User: The target is a bacterial type II toxin-antitoxin mRNA interferase toxin of the RelE/StbE family.

Target sequence: MEIKFTNKAQKQYANLPHTIQKKVDKQIVFLLQDHRHPSLNAKKYSTATGDLWQARIDKSYRLYFFIENPHYIVVSVINHPK

Starting nanobody, numbered sequentially along the chain: QVQLQESGGGLVQAGGSLRLSCAASGRTSSINSMGWFRQAPGKEREFVATIRLLGGFTYYTDSVKGRFTISRDNAKNTVYLQMNSLKPDDTAVYYCAATTTNYWGATRASSYDYWGQGTQVTVSS

Model: Every structure and outcome here is a computed prediction, untested by experiment.

User: The first round is Ala109Pro, at a CDR3 position with no steady target contact. Predict the consequence for target engagement.

Model: Probably stronger engagement, so this becomes the incumbent. Pro109 makes no steady contact either, but binder Asn102 gains a backbone hydrogen bond with target Phe5, while binder Tyr103 leaves target Glu2. Proline may help by stiffening the loop.

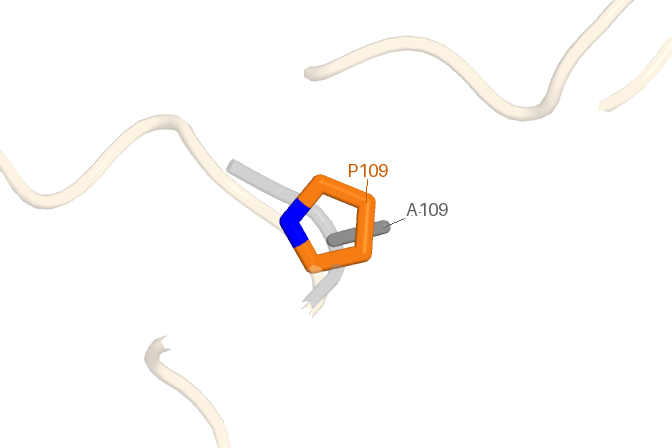
Ala109Pro, with the old side chain gray and the new orange; target residues, blue in close-ups, are too distant to appear. Only one of the repeated predictions is pictured each time, with dashes for its possible hydrogen bonds; the discussion ignores those that don't recur across predictions.

User: In CDR3, Trp104 pairs backbones with target Ile3 and rests against Ile3, Phe5, Tyr13 and Ile28. Thr107 and Arg108 make backbone hydrogen bonds to target Glu2. Before I order Trp104Ser, Thr107Tyr and Arg108Asn together, do they hurt binding?

Model: Yes, predicted binding suffers badly, and no reliable pose emerges. Removing the large ring from a hydrophobic patch is a plausible cause, but the changes cannot be separated.

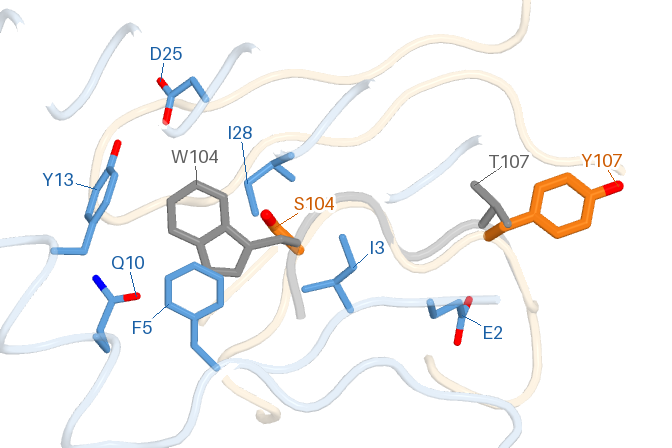
Trp104Ser and Thr107Tyr overlaid on the earlier pose, near target Glu2, Ile3, Phe5, Tyr13 and Ile28.

User: Ser111 in CDR3 hydrogen-bonds to target Glu2. How would binding shift with Ser111His?

Model: It would likely weaken. Histidine keeps the bond and leans on Glu2, but binder Thr107 and Arg108 lose their backbone bonds to it. Arg108 forms a salt bridge instead, which apparently does not compensate in this setting.

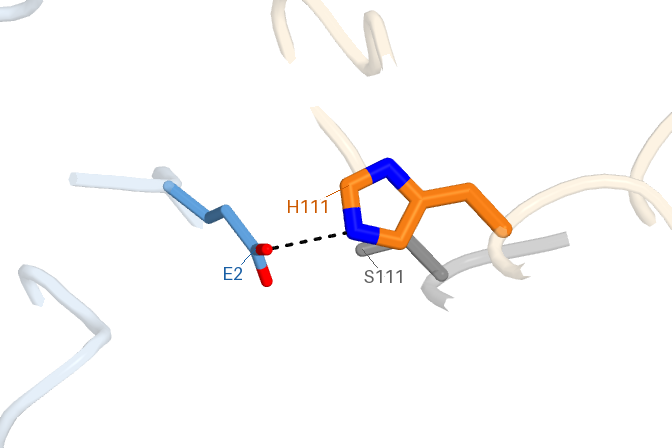
Ser111His beside target Glu2.

User: Tyr103 lies against target Lys4, Gly105 grazes target Leu32, and Arg108 contacts target Glu2 and Pro70. Is binding impaired by Tyr103Phe, Gly105Asp and Arg108Phe together?

Model: Yes, severely in the prediction, with no dependable pose. Aspartate may sit poorly beside a leucine, and phenylalanine removes a positive charge near Glu2, but neither effect is isolated.

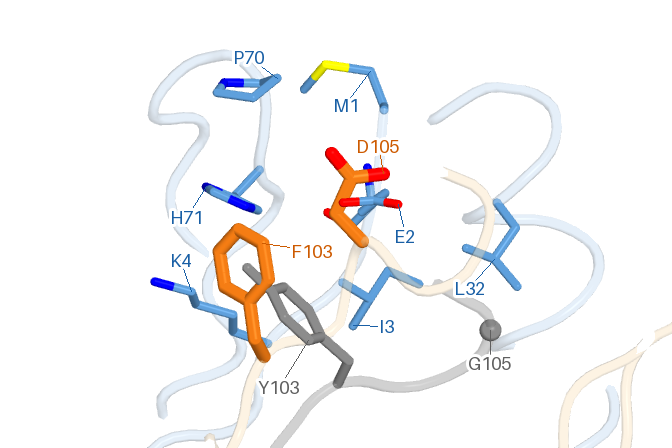
Tyr103Phe and Gly105Asp overlaid on the earlier pose, near target Glu2, Lys4, Leu32 and His71.

User: Ala106 only brushes target Glu2, near the Gly105 and Arg108 contacts just described. Should I expect Gly105Ile, Ala106Phe and Arg108Ile to boost binding?

Model: No, expect a steep decline, again without a trustworthy pose. Bulky hydrophobic groups may crowd this stretch of CDR3 and offer little to the acidic Glu2.

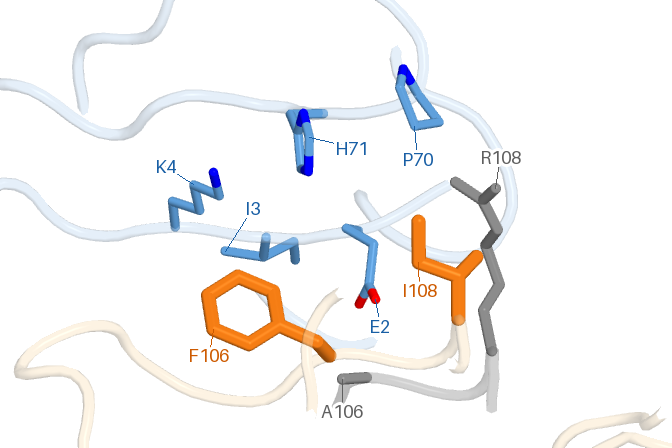
Arg108Ile and Ala106Phe near target Glu2, Lys4, Pro70 and His71.

User: Tyr59 in CDR2 rests on target Leu32. Predict the consequence of Tyr59Asp.

Model: Probably much weaker engagement. Aspartate hardly reaches Leu32, and a new contact between binder Trp104 and target Asp25 does not make up for it. This hydrophobic face of the helix seems better served by a ring than by a short, charged side chain.

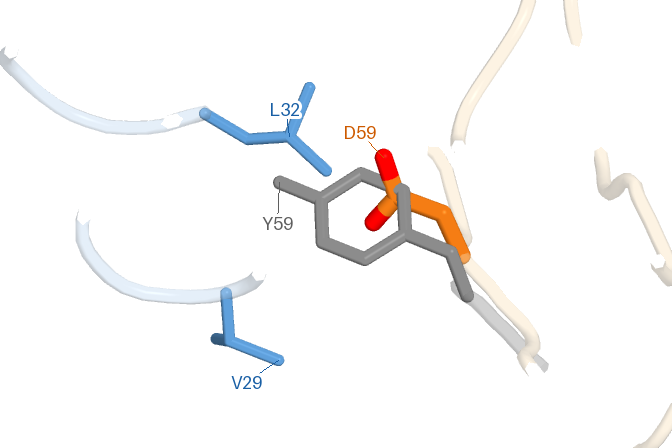
Tyr59Asp beside target Val29 and Leu32.

User: Leu54 in CDR2 grazes target Gln10, while Gly56 in CDR2 and Thr99 in CDR3 have no steady contact. Would Leu54Ile, Gly56Met and Thr99Ser hurt binding?

Model: No, they are predicted to help, and all three join the incumbent. Ile54 lightly touches target Gln10, Tyr13 and Ala14, and Met56 just reaches Tyr13 and Asp25. Ser99 stays clear, while binder Asn102 settles against target Phe5. CDR2 may now fit the helices more fully, though no single change can take the credit.

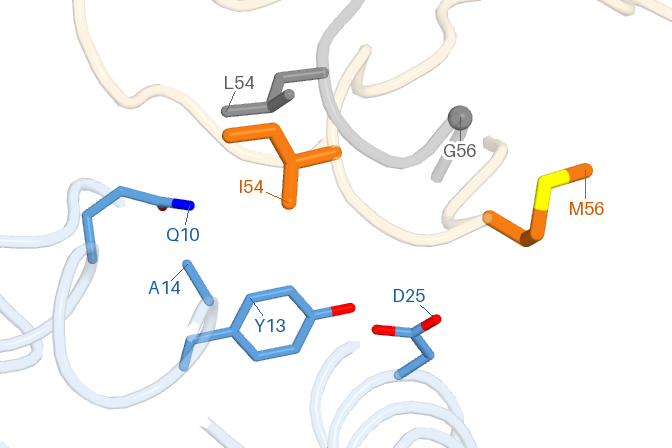
Leu54Ile and Gly56Met near target Gln10, Tyr13, Ala14 and Asp25.

User: Given those light contacts of Ile54, how would binding shift with Ile54Gly?

Model: It would likely weaken sharply. Glycine has no steady contact with the target. The size of the loss suggests that the side chain fills useful space or steadies CDR2, despite its light touch.

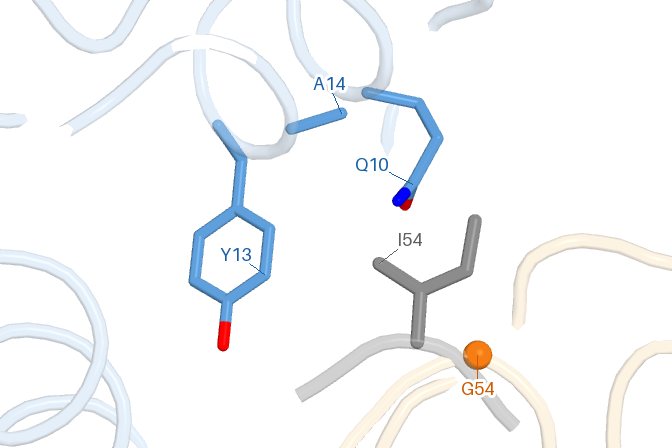
Ile54Gly near target Gln10, Tyr13 and Ala14.

User: Ile54 skims that same helix, Gly55 brushes target Tyr13, and Tyr59 covers target Leu32. Is binding impaired by Ile54Leu, Gly55Leu and Tyr59Trp?

Model: Yes, heavily, by the prediction, and no convincing pose remains. Earlier incumbents tolerate Leu54, so I suspect the added bulk at 55 or 59, though this round cannot settle it.

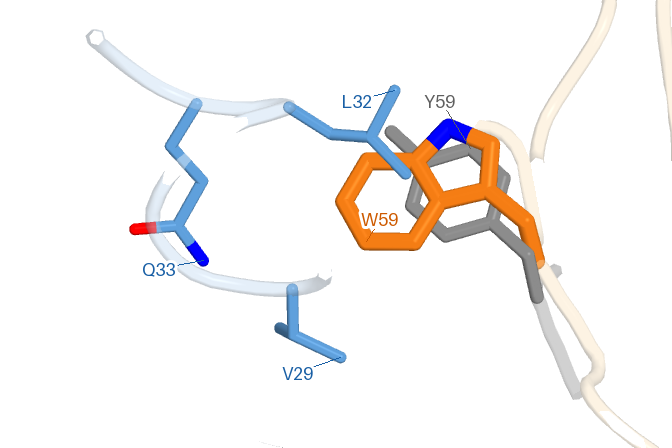
Tyr59Trp near target Val29, Leu32 and Gln33.

User: Ser111 still hydrogen-bonds to target Glu2. Should I expect Ser111His to boost binding in the current incumbent?

Model: Yes, a boost is likely, and it is carried forward. His111 lies against Glu2 without the hydrogen bond. Binder Ile54 now presses on target Ala14, and binder Met56 and Phe57 gain backbone bonds to target Asp25, while binder Thr101 leaves target Lys4. The same change is unfavorable in round three, so its effect appears to depend on the intervening changes at 54, 56 and 99.

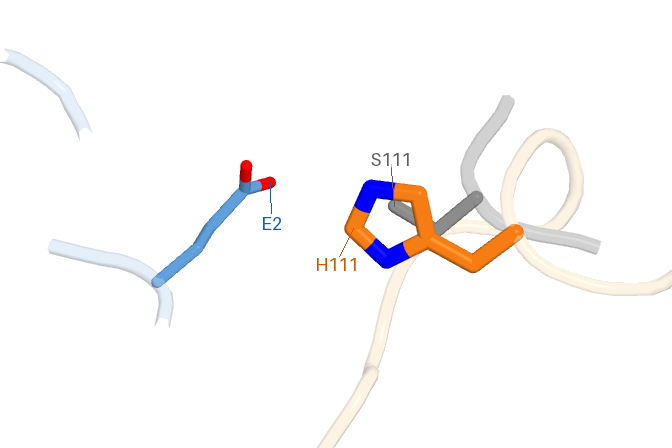
Ser111His next to target Glu2.

User: His111 leans on target Glu2, while Thr101 and Asp113, also in CDR3, have no steady contact. Predict the consequence of Thr101Asn, His111Arg and Asp113Ala.

Model: Probably stronger engagement, making this the incumbent. Arg111 forms a salt bridge with Glu2, and Asn101 and Ala113 stay off the target. Binder Met56 loses its bond to target Asp25, and binder Trp104 its packing on target Ile3. The charge pairing is a reasonable explanation, but the other changes may contribute.

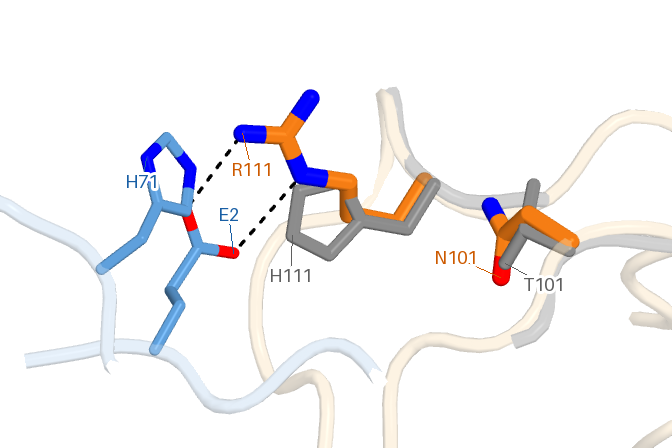
His111Arg and Thr101Asn near target Glu2 and His71.

User: Tyr103 now lies against target Glu2, Lys4 and His71, and hydrogen-bonds to His71. Before I order Tyr103Phe, does it hurt binding?

Model: No, it is predicted to be essentially neutral, and the incumbent keeps tyrosine. Phenylalanine retains the packing without the hydrogen bond, suggesting that the ring matters more than the hydroxyl.

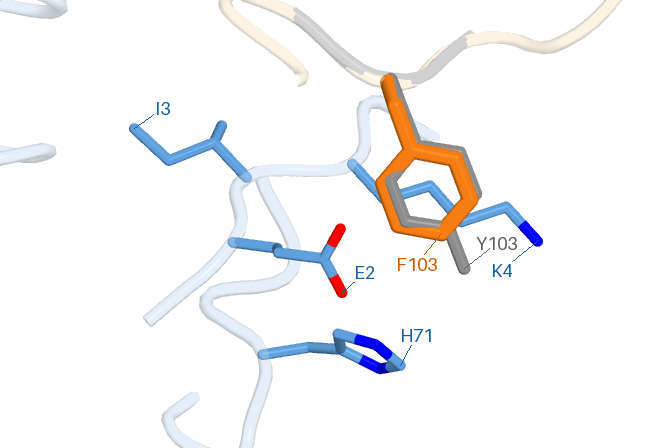
Tyr103Phe among target Glu2, Ile3, Lys4 and His71.

User: Phe57 in CDR2 covers target Asp25, Ile28 and Val29, with a backbone hydrogen bond to Asp25. How would binding shift with Phe57Val?

Model: It would likely weaken greatly. Valine still meets Asp25 and Ile28 but loses Val29 and the bond. Binder Met56 and Trp104 regain their lost contacts, but binder Ile54 slips off target Ala14 and Tyr103 loses its bond to target His71. Valine seems too small to span this helical surface.

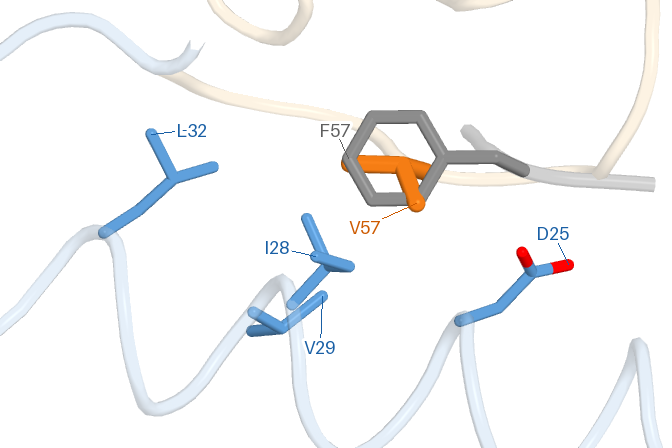
Phe57Val against target Asp25, Ile28, Val29 and Leu32.

User: Tyr103 keeps its contacts with target Glu2, Lys4 and His71. Is binding impaired by Tyr103Arg?

Model: Yes, the predicted loss is large. Arginine forms a salt bridge with Glu2 and hydrogen-bonds to His71, but puts a positive charge beside Lys4. That repulsion and the missing ring probably outweigh the new pairing.

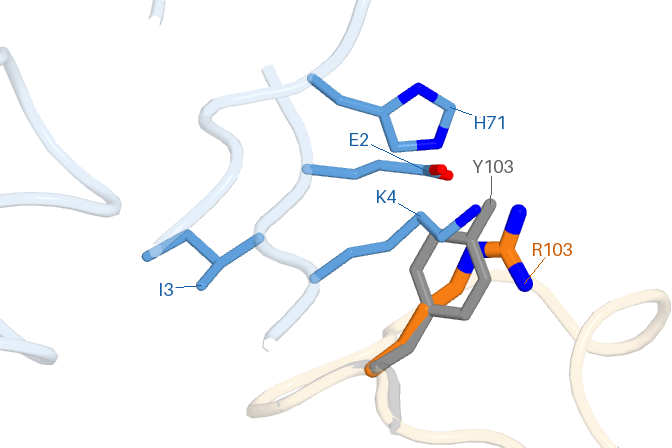
Tyr103Arg among target Glu2, Ile3, Lys4 and His71.

User: Gly55 in CDR2 lightly touches target Tyr13 and Gln21. Should I expect Gly55Met to boost binding?

Model: No, expect a large decline. Methionine fits against target Gln10 and Tyr13, but binder Ile54, Phe57 and Trp104 lose their respective contacts with target Ala14, Asp25 (the backbone bond) and Ile28. A side chain here may push its neighbors out of place, which would also fit the round containing Gly55Leu.

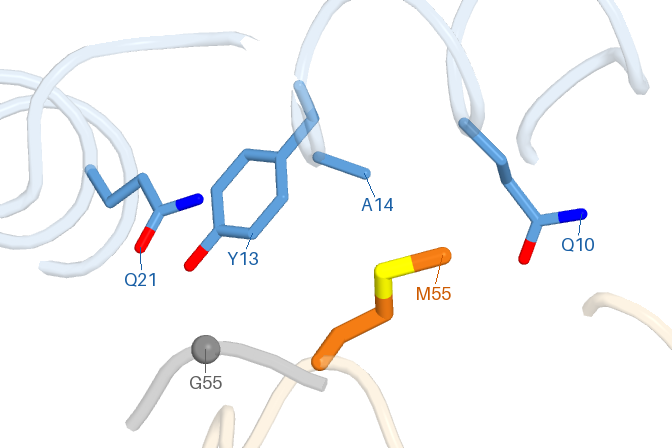
Gly55Met near target Gln10, Tyr13, Ala14 and Gln21.

User: Phe57 covers target Asp25, Ile28 and Val29, Tyr59 covers Leu32, and Tyr103 meets Glu2, Lys4 and His71. Predict the consequence of Phe57Gln, Tyr59His and Tyr103Lys.

Model: Probably far weaker engagement, with no credible pose. The changes are not separable, but more polar groups at 57 and 59 presumably suit the hydrophobic helix face poorly, and lysine would again bring a positive charge near Lys4.

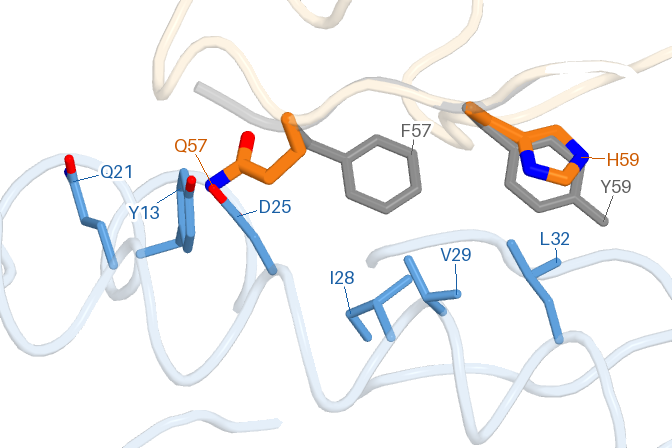
Phe57Gln and Tyr59His overlaid on the earlier pose, near target Asp25, Ile28, Val29 and Leu32.

User: Which design is best overall?

Model: The incumbent from round eleven, predicted to bind far better than the start, with a confidently modelled interface. It carries Leu54Ile, Gly56Met, Thr99Ser, Thr101Asn, Ala109Pro, Ser111Arg and Asp113Ala.

Final sequence: QVQLQESGGGLVQAGGSLRLSCAASGRTSSINSMGWFRQAPGKEREFVATIRLIGMFTYYTDSVKGRFTISRDNAKNTVYLQMNSLKPDDTAVYYCAASTNNYWGATRPSRYAYWGQGTQVTVSS

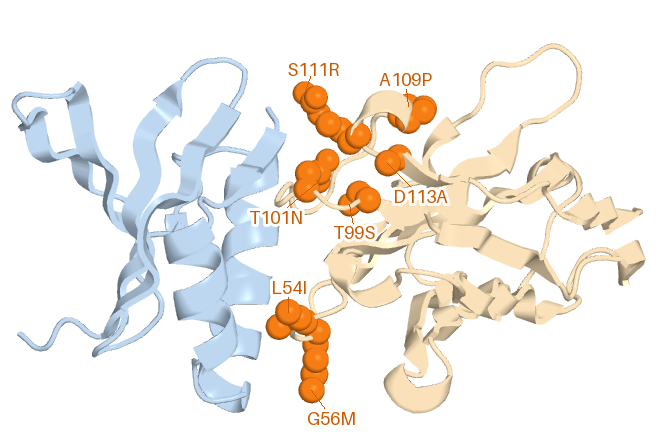
The final complex, with the target pale blue, the binder pale orange and the changed side chains as orange spheres.

User: What does this target want from a binder?

Model: The predictions favor a CDR3 that pairs with the target's first strand, through backbone bonds from binder Asn102 to Phe5 and from binder Trp104 to Ile3. The Trp104 ring covers target Phe5, Tyr13 and Ile28, though it is never changed alone. Binder position 103 suits an uncharged aromatic, tyrosine or phenylalanine. Arginines at 108 and 111 pair with target Glu2, and proline at 109 may support the loop.

In CDR2, the predictions favor Phe57 and Tyr59 across target Ile28, Val29 and Leu32, an aliphatic side chain at 54 against target Ala14, and glycine at 55. They argue against shrinking 54 or 57, adding bulk at 55, placing an acid at 59, or setting a positive charge at 103 beside target Lys4.